# Designing a nanobody against a DUF721 domain-containing protein

The target is a DUF721 domain-containing protein from a Marinimicrobia bacterium.

Target sequence: MSDYLKGTNFKKIKAAINISTAWKNIVGKTIAKNTEIQNFKNGKVTVKTVNPIWRNELIFQKEDLLNRLKKEEPELNIKEIEFR

Starting nanobody, numbered sequentially: DVQLVESGGGLVQAGGSLRLSCAASGFTSGPYVMYWGRQAPGKGREWVSGISSGGGSTAYASSVKGRFTISRDNAKNTLYLQMNNLKPEDTALYYCVKVDIEVRPGGEVWLLGVYWGQGTQVTVSS

Co-folded model of the target and the binder:
Amino acid sequence: MSDYLKGTNFKKIKAAINISTAWKNIVGKTIAKNTEIQNFKNGKVTVKTVNPIWRNELIFQKEDLLNRLKKEEPELNIKEIEFR
Amino acid sequence: DVQLVESGGGLVQAGGSLRLSCAASGFTSGPYVMYWGRQAPGKGREWVSGISSGGGSTAYASSVKGRFTISRDNAKNTLYLQMNNLKPEDTALYYCVKVDIEVRPGGEVWLLGVYWGQGTQVTVSS
Repeated sequence: MSDYLKGTNFKKIKAAINISTAWKNIVGKTIAKNTEIQNFKNGKVTVKTVNPIWRNELIFQKEDLLNRLKKEEPELNIKEIEFR
Repeated sequence: DVQLVESGGGLVQAGGSLRLSCAASGFTSGPYVMYWGRQAPGKGREWVSGISSGGGSTAYASSVKGRFTISRDNAKNTLYLQMNNLKPEDTALYYCVKVDIEVRPGGEVWLLGVYWGQGTQVTVSS
């Protein structure tokens, strides 16, 4: 682990940014405007939604969205997606 | 709204230098990280260099280490990239990214928002 990033984890942030880019490509503009990639740890992607309506909508699509993220970023070993 | 405006790009001969600027404006609160990325024609986006919210930690892609220097001016909310000994393969659209973060107990970093600039073109001729 790089010591010069103790207060921030550039590796983790870089991975989350790559996932955020893949997310936009997968879901398109409308969903992307209403969501934000917040965290990626131990294979789990955490997605914040702007309200409970969007959260419920995306939970319904969870397995499809996870599979598409895995295809877009296979080297990140994405295993799980959580909507909040 | 966070807005990021890059400047300083242009046409330069191999071996030359350029200094890029990224002015950040709009609502920002709490700590954040900034970085430079680039995208060459027909290629994916490449992370170039990042700097921590306080300016104390920097990181560089291996392809630019020793040639590029990232810095920031906190008083002006401006990010800089000094690019020396430029090569034709450095030709790309260079953009800045601002990542608002939350540091949770145990030092875990969570992203609160990611903001992208439009980019400034750098063209290095041989």

All structures and effects on binding described here are computed, and none has been tested experimentally.

## Variant 1: S57M and T58I

In the binder's CDR2, Ser57 rests against target Leu5, while Thr58 has no stable contact. Changing them to methionine and isoleucine is predicted to impair binding. The variant cannot be placed reliably on the target, so contacts offer no explanation. The starting design remains the baseline.

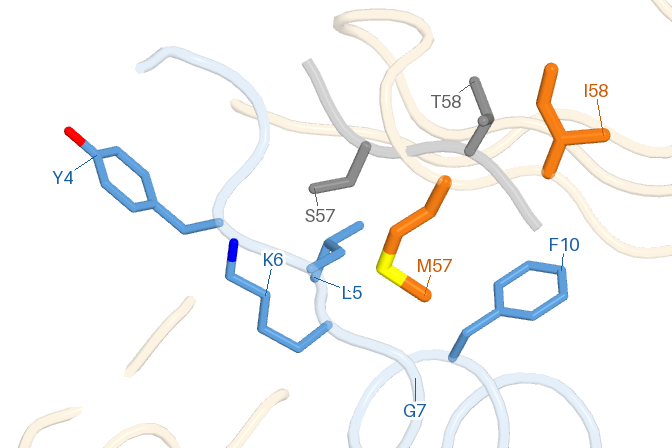
S57M and T58I near target Leu5 and Phe10, with old side chains gray, new ones orange and target residues blue. Dashes in these pictures mark polar contacts in a single prediction; the description keeps to bonds found in a majority of the models.

## Variant 2: M34Y and G113K

Binder Met34 in CDR1 has no lasting contact, and Gly113 in CDR3 only grazes target Glu36. With tyrosine and lysine there, the modelled interface improves. Lys113 forms a salt bridge with Glu36, a likelier source of the gain than Tyr34, which finds no steady partner. Both changes enter the baseline.

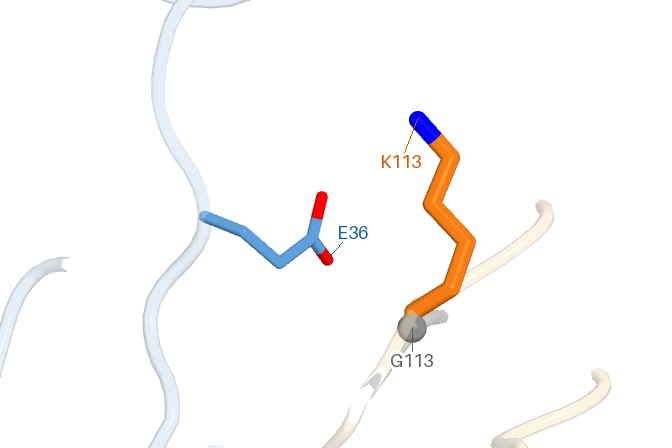
G113K beside target Glu36.

## Variant 3: I51L and V109Y

Binder Ile51 brushes target Leu5. Val109 in CDR3 nestles against target Tyr4, Asn9 and Ile13, with backbone hydrogen bonds to Asn9 and Lys12. Predicted binding is greatly reduced. Leu51 behaves like isoleucine, but Tyr109 loses Ile13 and those bonds, suggesting that its ring is too bulky for the loop to sit closely.

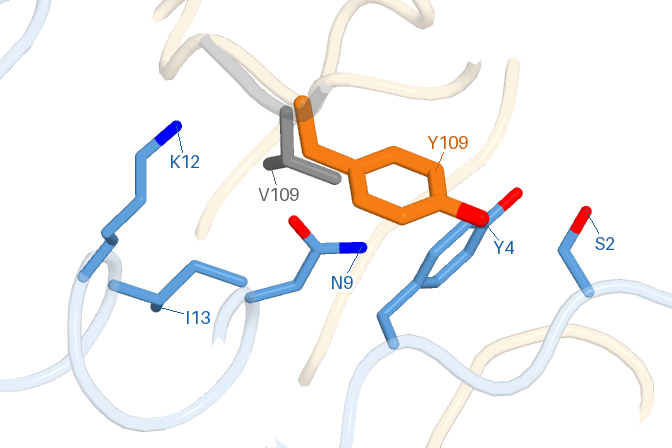
V109Y among target Tyr4, Asn9, Lys12 and Ile13.

## Variant 4: S57I, A59I, W110S and L112N

Binder Ser57 hydrogen-bonds to target Asp3, and Ala59 meets target Leu5. In CDR3, Trp110 covers target Gln38, Asn39, Thr46 and Arg84, while Leu112 makes only glancing contact. The variant scores far below the baseline. In a different pose, both isoleucines reach target Phe10, Asn112 stays peripheral and Ser110 has no stable partner. Losing the broad indole ring probably outweighs the new packing.

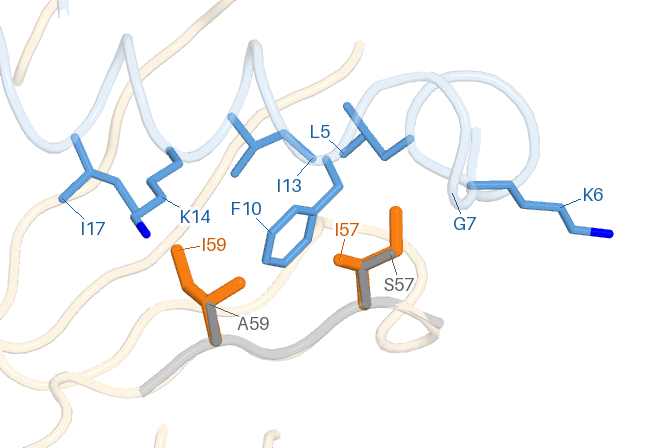
S57I and A59I near target Leu5, Phe10 and Ile13, with the old binder overlaid on the new pose.

## Variant 5: V99M and W110L

Binder Val99 touches Ile17 on a target helix, and Trp110 lies across the target's strands. Methionine and leucine keep both positions hydrophobic, and their predicted effect is strongly negative. No dependable pose emerges, leaving the cause unresolved.

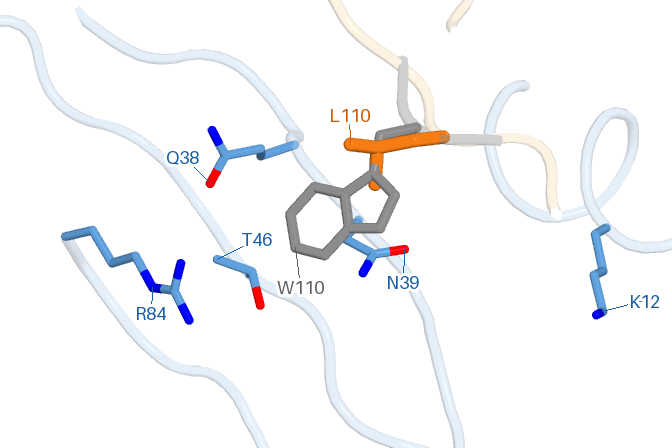
W110L with target Gln38, Asn39, Thr46 and Arg84.

## Variant 6: G50A and V103E

Gly50 in CDR2 hardly reaches target Leu5, and Val103 in CDR3 leans on target Tyr4. This pair of changes is predicted to improve binding greatly. The methyl group of Ala50 meets target Leu5 and Phe10, while Glu103 keeps the Tyr4 packing and adds a hydrogen bond. Filling a small hydrophobic gap and giving the tyrosine a polar partner may both help. Both changes are carried forward.

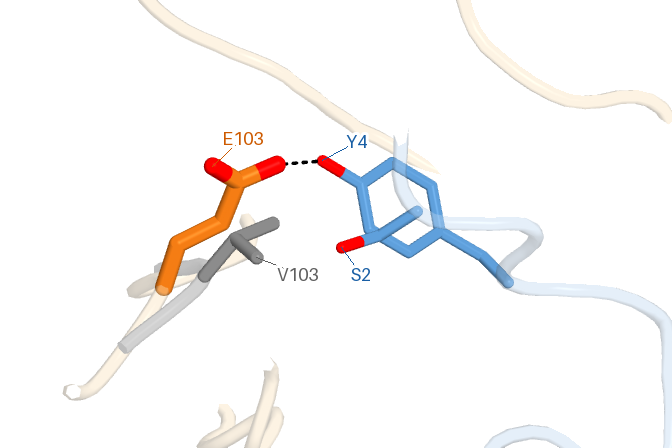
V103E beside target Ser2 and Tyr4.

## Variant 7: V99A and W110R

Alanine trims binder Val99 beside target Ile17, and arginine replaces Trp110 over the target's strands. The modelled interface deteriorates sharply. Ala99 still touches Ile17, but Arg110 retains only target Gln38. Lost aromatic packing is the likely cost, and new salt bridges from framework Arg45 to target Glu72 and Glu73 do not compensate.

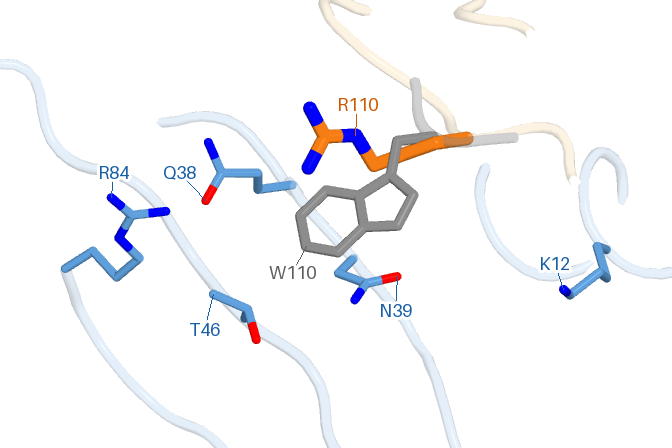
W110R facing target Gln38, Asn39, Thr46 and Arg84.

## Variant 8: Y32N, W110F, L111F and V114Q

Next to Trp110 and its strand contacts, binder Leu111 packs against target Ala16 and Gln38 and pairs with the Gln38 backbone. Binder Tyr32 grazes target Tyr4, and the Val114 backbone bonds to target Glu36. Predicted binding is much reduced.

The pose shifts: Asn32 has no steady contact, Phe111 keeps its packing partners and Gln114 adds a bond to the backbone of target Ile37. Phe110 misses target Thr46 and Arg84, so a smaller aromatic ring may not span this patch.

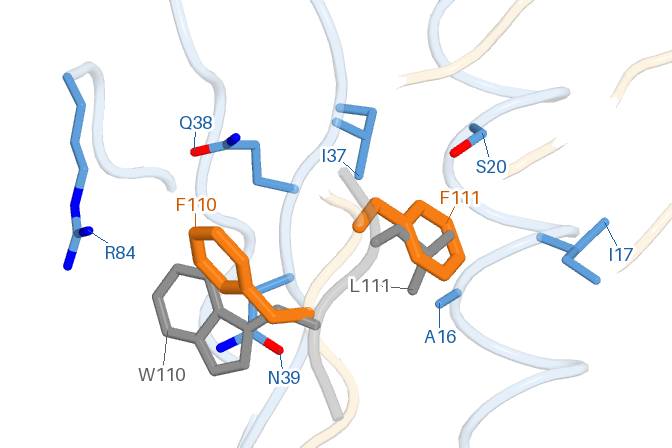
L111F and W110F near target Ala16, Gln38, Asn39 and Arg84.

## Variant 9: P31F and A59L

Binder Pro31 lies against target Tyr4, and Ala59 against target Leu5 and Phe10. Enlarging both has a negative predicted effect. The new side chains keep those partners, but binder Val33 and Glu103 lose Tyr4. The extra bulk may disturb how the target's N-terminal segment settles.

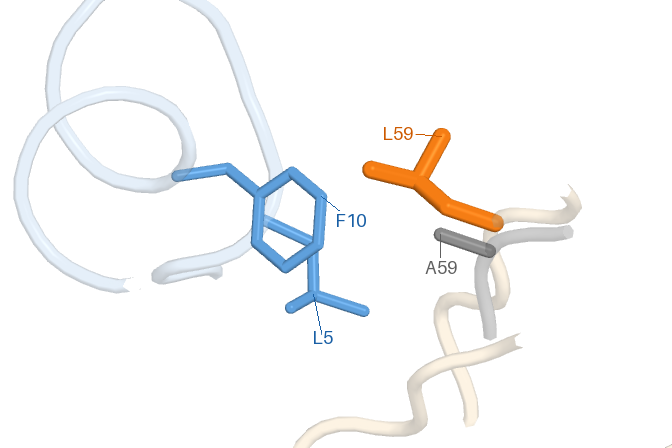
A59L beside target Leu5 and Phe10.

## Variant 10: A50I, S52Q, A59L and L111D

Binder Ala50, Ser52 and Ala59 surround target Leu5, while Leu111 holds target Ala16 and Gln38. Together the changes are predicted to impair binding severely. Ile50 keeps its partners, Leu59 loses Leu5, and Gln52 bonds to the backbone of target Ser2 and Tyr4. Asp111 gives up both packing and backbone pairing, plausibly because a carboxylate is costly to bury where leucine fits.

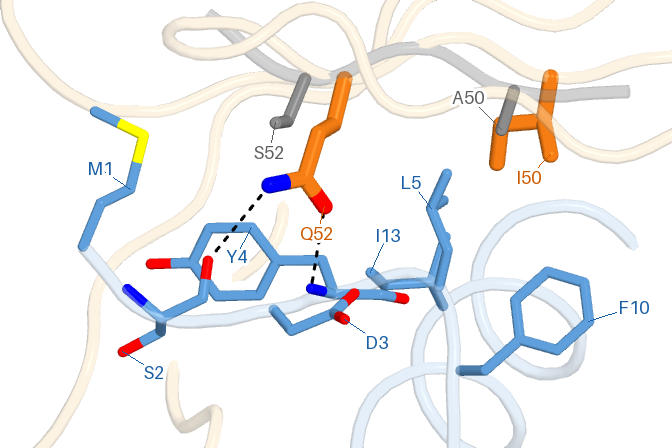
S52Q and A50I with target Ser2, Tyr4, Leu5 and Phe10.

## Variant 11: Y34M, A50G, E103V and V109I

Three binder residues revert: Tyr34, which lacks a steady partner, Ala50 on target Leu5 and Phe10, and Glu103 on target Tyr4. Val109, also touching Tyr4, grows by one carbon. The result scores far below the baseline. Gly50 scarcely reaches Phe10, and neither Val103 nor Ile109 holds Tyr4. A looser grip on the target's N-terminal region is the probable cause, consistent with variant 6.

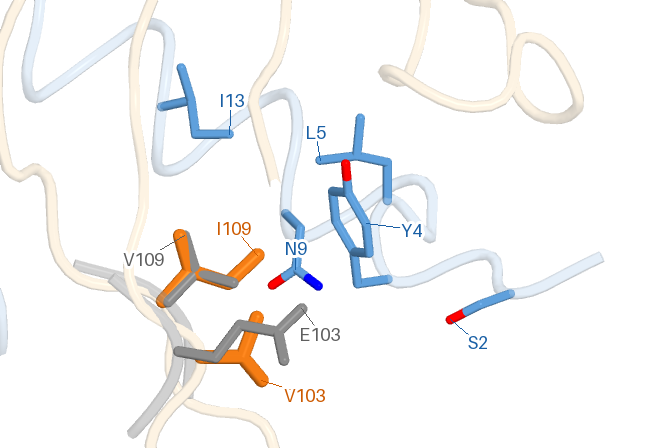
V109I and E103V around target Tyr4, Asn9 and Ile13.

## Variant 12: A50M, S57W, I101W and E108M

Binder Ala50 contacts target Leu5 and Phe10, and Ser57 skims target Asp3 and Leu5. In CDR3, Ile101 touches target Tyr4 and Ile13, while Glu108 forms salt bridges with target Lys12 and Lys41. The modelled interface deteriorates markedly. All four replacements find packing partners, but the pose shifts and those salt bridges vanish. Crowding and lost charge pairing may both contribute.

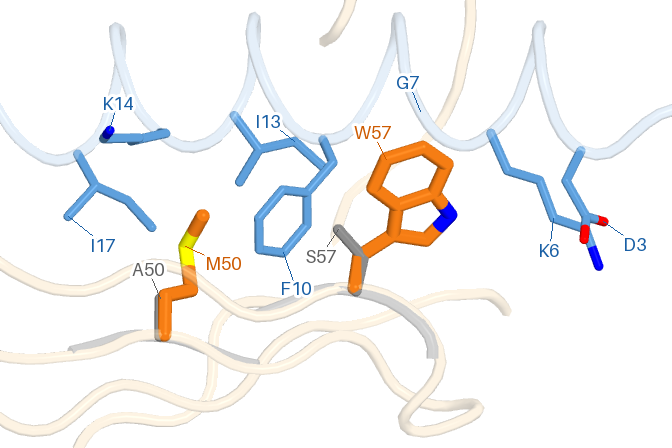
S57W and A50M near target Asp3, Phe10 and Ile13, with the old binder overlaid on the new pose.

## Variant 13: Y35F and A59I

Binder Tyr35, on target Ile17, loses its hydroxyl, while Ala59, on target Leu5 and Phe10, becomes branched. Predicted binding is reduced. Both positions keep their partners, so the contacts do not explain the decline.

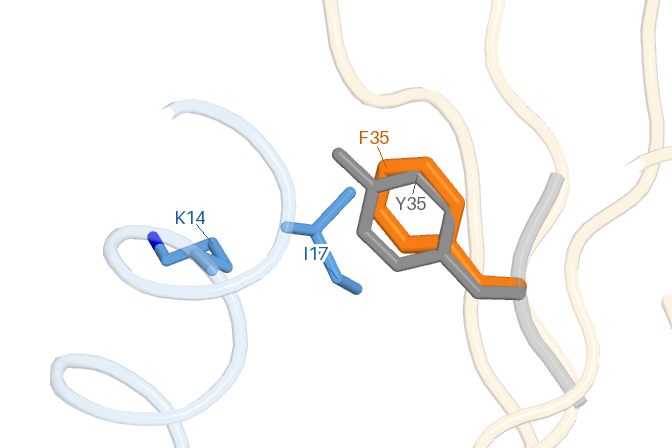
Y35F beside target Lys14 and Ile17.

## Variant 14: I51L and S57D

Binder Ile51 and Ser57 lightly touch target Leu5, and Ser57 also brushes target Asp3. Predicted binding is essentially unchanged, and the baseline stays. Leu51 remains marginal, while Asp57 brings a like charge near Asp3, perhaps tolerated because water screens it at the edge of the interface.

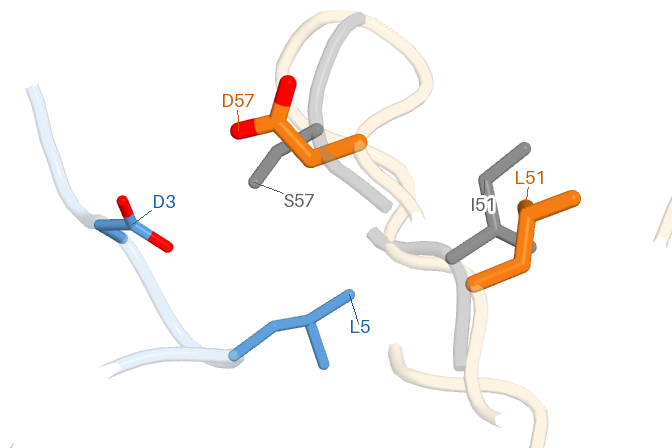
S57D and I51L near target Asp3 and Leu5.

## Variant 15: I51L, V99A, D100I and L112Q

Binder Ile51 grazes target Leu5, Val99 meets target Ile17, Asp100 has no stable contact, and the Leu112 backbone bonds to target Gln38. The predicted effect is positive, and all four changes join the baseline.

The changed residues gain little directly: Ala99 keeps Ile17, Ile100 has no steady partner, and Leu51 and Gln112 make only slight contact. Elsewhere, binder Val97 reaches Ile17 as Trp116 leaves it, and framework Arg45 pairs with target Glu72 and Glu73. Subtle reseating may explain the gain, although no single change can be credited.

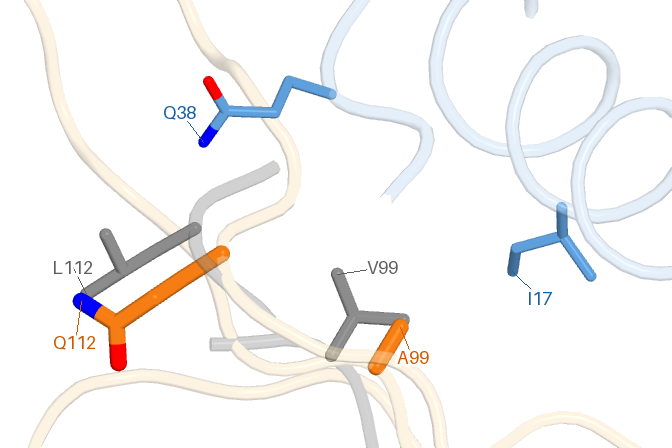
L112Q and V99A with target Ile17 and Gln38.

## Variant 16: Q112I and K113A

Binder Gln112 skims target Glu36 and Gln38, while Lys113 forms the salt bridge to Glu36. This variant scores below the baseline. Ile112 stays peripheral, Ala113 cannot pair with the acid, and binder Glu102 loses its hydrogen bond to Gln38. Together with variant 2, this suggests that the positive charge is useful.

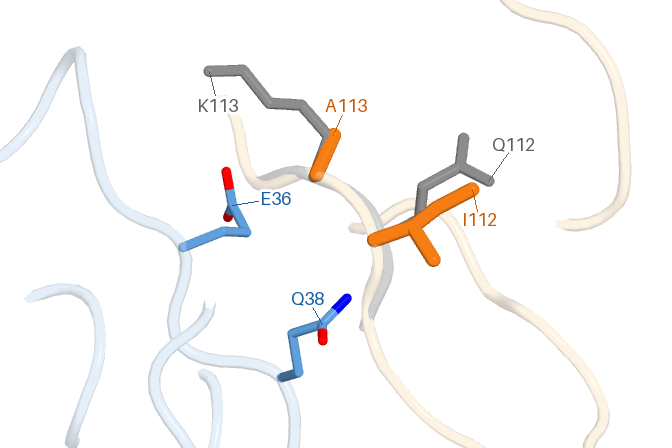
Q112I and K113A beside target Glu36 and Gln38.

## Variant 17: S52V, V109M, L111N and Q112N

Binder Ser52 touches target Leu5, and Gln112 is peripheral. Val109 sits against target Tyr4, Asn9 and Ile13, and Leu111 against target Ala16, Ile17 and Gln38. The changes are predicted to impair binding heavily. Val52 adds Tyr4, but in a shifted pose Met109 and Asn112 reach Ala16, while Asn111 loses the backbone pairing with Gln38. CDR3 appears to slip out of register without its fitted hydrophobic side chains.

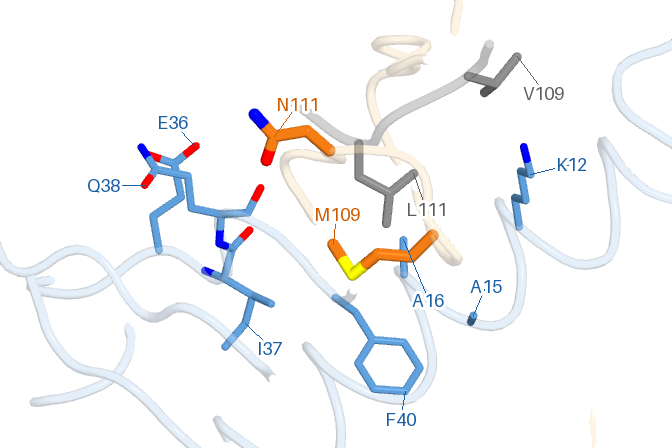
V109M and L111N near target Ala16, Ile37 and Gln38, with the old binder overlaid on the new pose.

## Variant 18: Y35R, S52K, E103M and W110R

Binder Tyr35, Ser52 and Glu103 contact target Ile17, Leu5 and Tyr4, respectively, and Trp110 covers the strand patch. The predicted effect is strongly negative. Arg35 and Lys52 gain hydrogen bonds to target Asn18 and the Thr8 backbone. However, Met103 almost leaves Tyr4, and Arg110 sits near target Arg84, probably trading packing for repulsion.

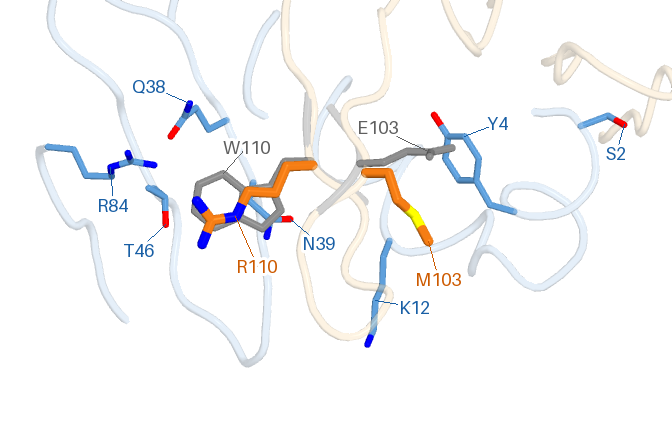
W110R and E103M with target Tyr4, Gln38 and Arg84.

## Variant 19: I101T and E103L

Binder Ile101 packs against target Tyr4 and Ile13, and Glu103 hydrogen-bonds to that tyrosine. With threonine and leucine, the modelled interface deteriorates. Thr101 makes its own bond to Tyr4 but loses Ile13, and Leu103 has no lasting contact. The new bond apparently cannot offset those losses.

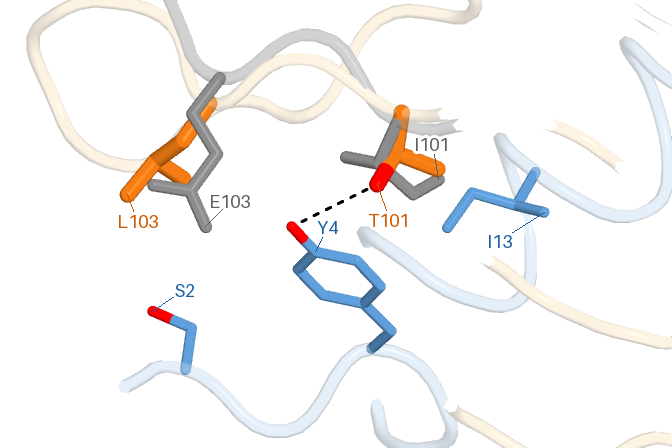
I101T and E103L near target Tyr4 and Ile13.

## What this target wants from a binder

The best design is variant 15, whose predicted binding is greatly improved over the start. It carries M34Y, G50A, I51L, V99A, D100I, V103E, L112Q and G113K.

Final sequence: DVQLVESGGGLVQAGGSLRLSCAASGFTSGPYVYYWGRQAPGKGREWVSALSSGGGSTAYASSVKGRFTISRDNAKNTLYLQMNNLKPEDTALYYCVKAIIEERPGGEVWLQKVYWGQGTQVTVSS

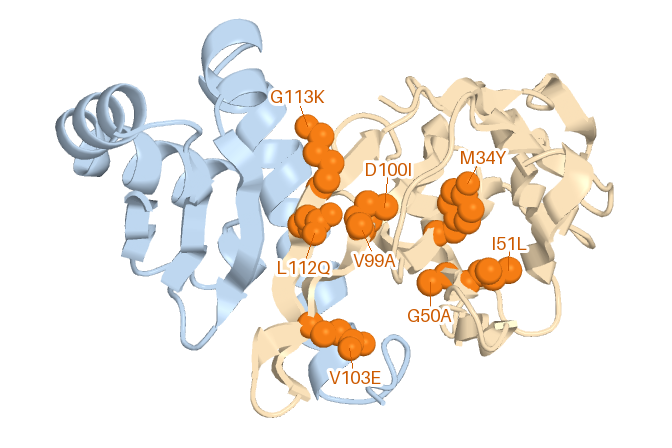
The final complex, with the target pale blue, the binder pale orange and side chains that differ from the start as orange spheres.

The predictions favor a CDR3 built around compact Val109 against the target helix, broad Trp110 across the strands, and hydrophobic Leu111 pairing its backbone with target Gln38. Every variant altering one of these scores far below its baseline, though always alongside other changes.

Around target Tyr4, Leu5 and Phe10, the models prefer small alanines at binder positions 50 and 59, hydrophobic Ile101 and hydrogen-bonding Glu103. Binder Tyr35, Val97 and Ala99 supply nonpolar cover for target Ile17. Complementary charges complete the modelled interface: binder Glu108 with target Lys12 and Lys41, Lys113 with target Glu36, and Arg45 with target Glu72 and Glu73.

The predictions argue against enlarging binder positions 50, 59 and 109, replacing Trp110, making position 111 polar, or gaining new contacts at the expense of CDR3's backbone hydrogen bonds to target Lys12 and Gln38.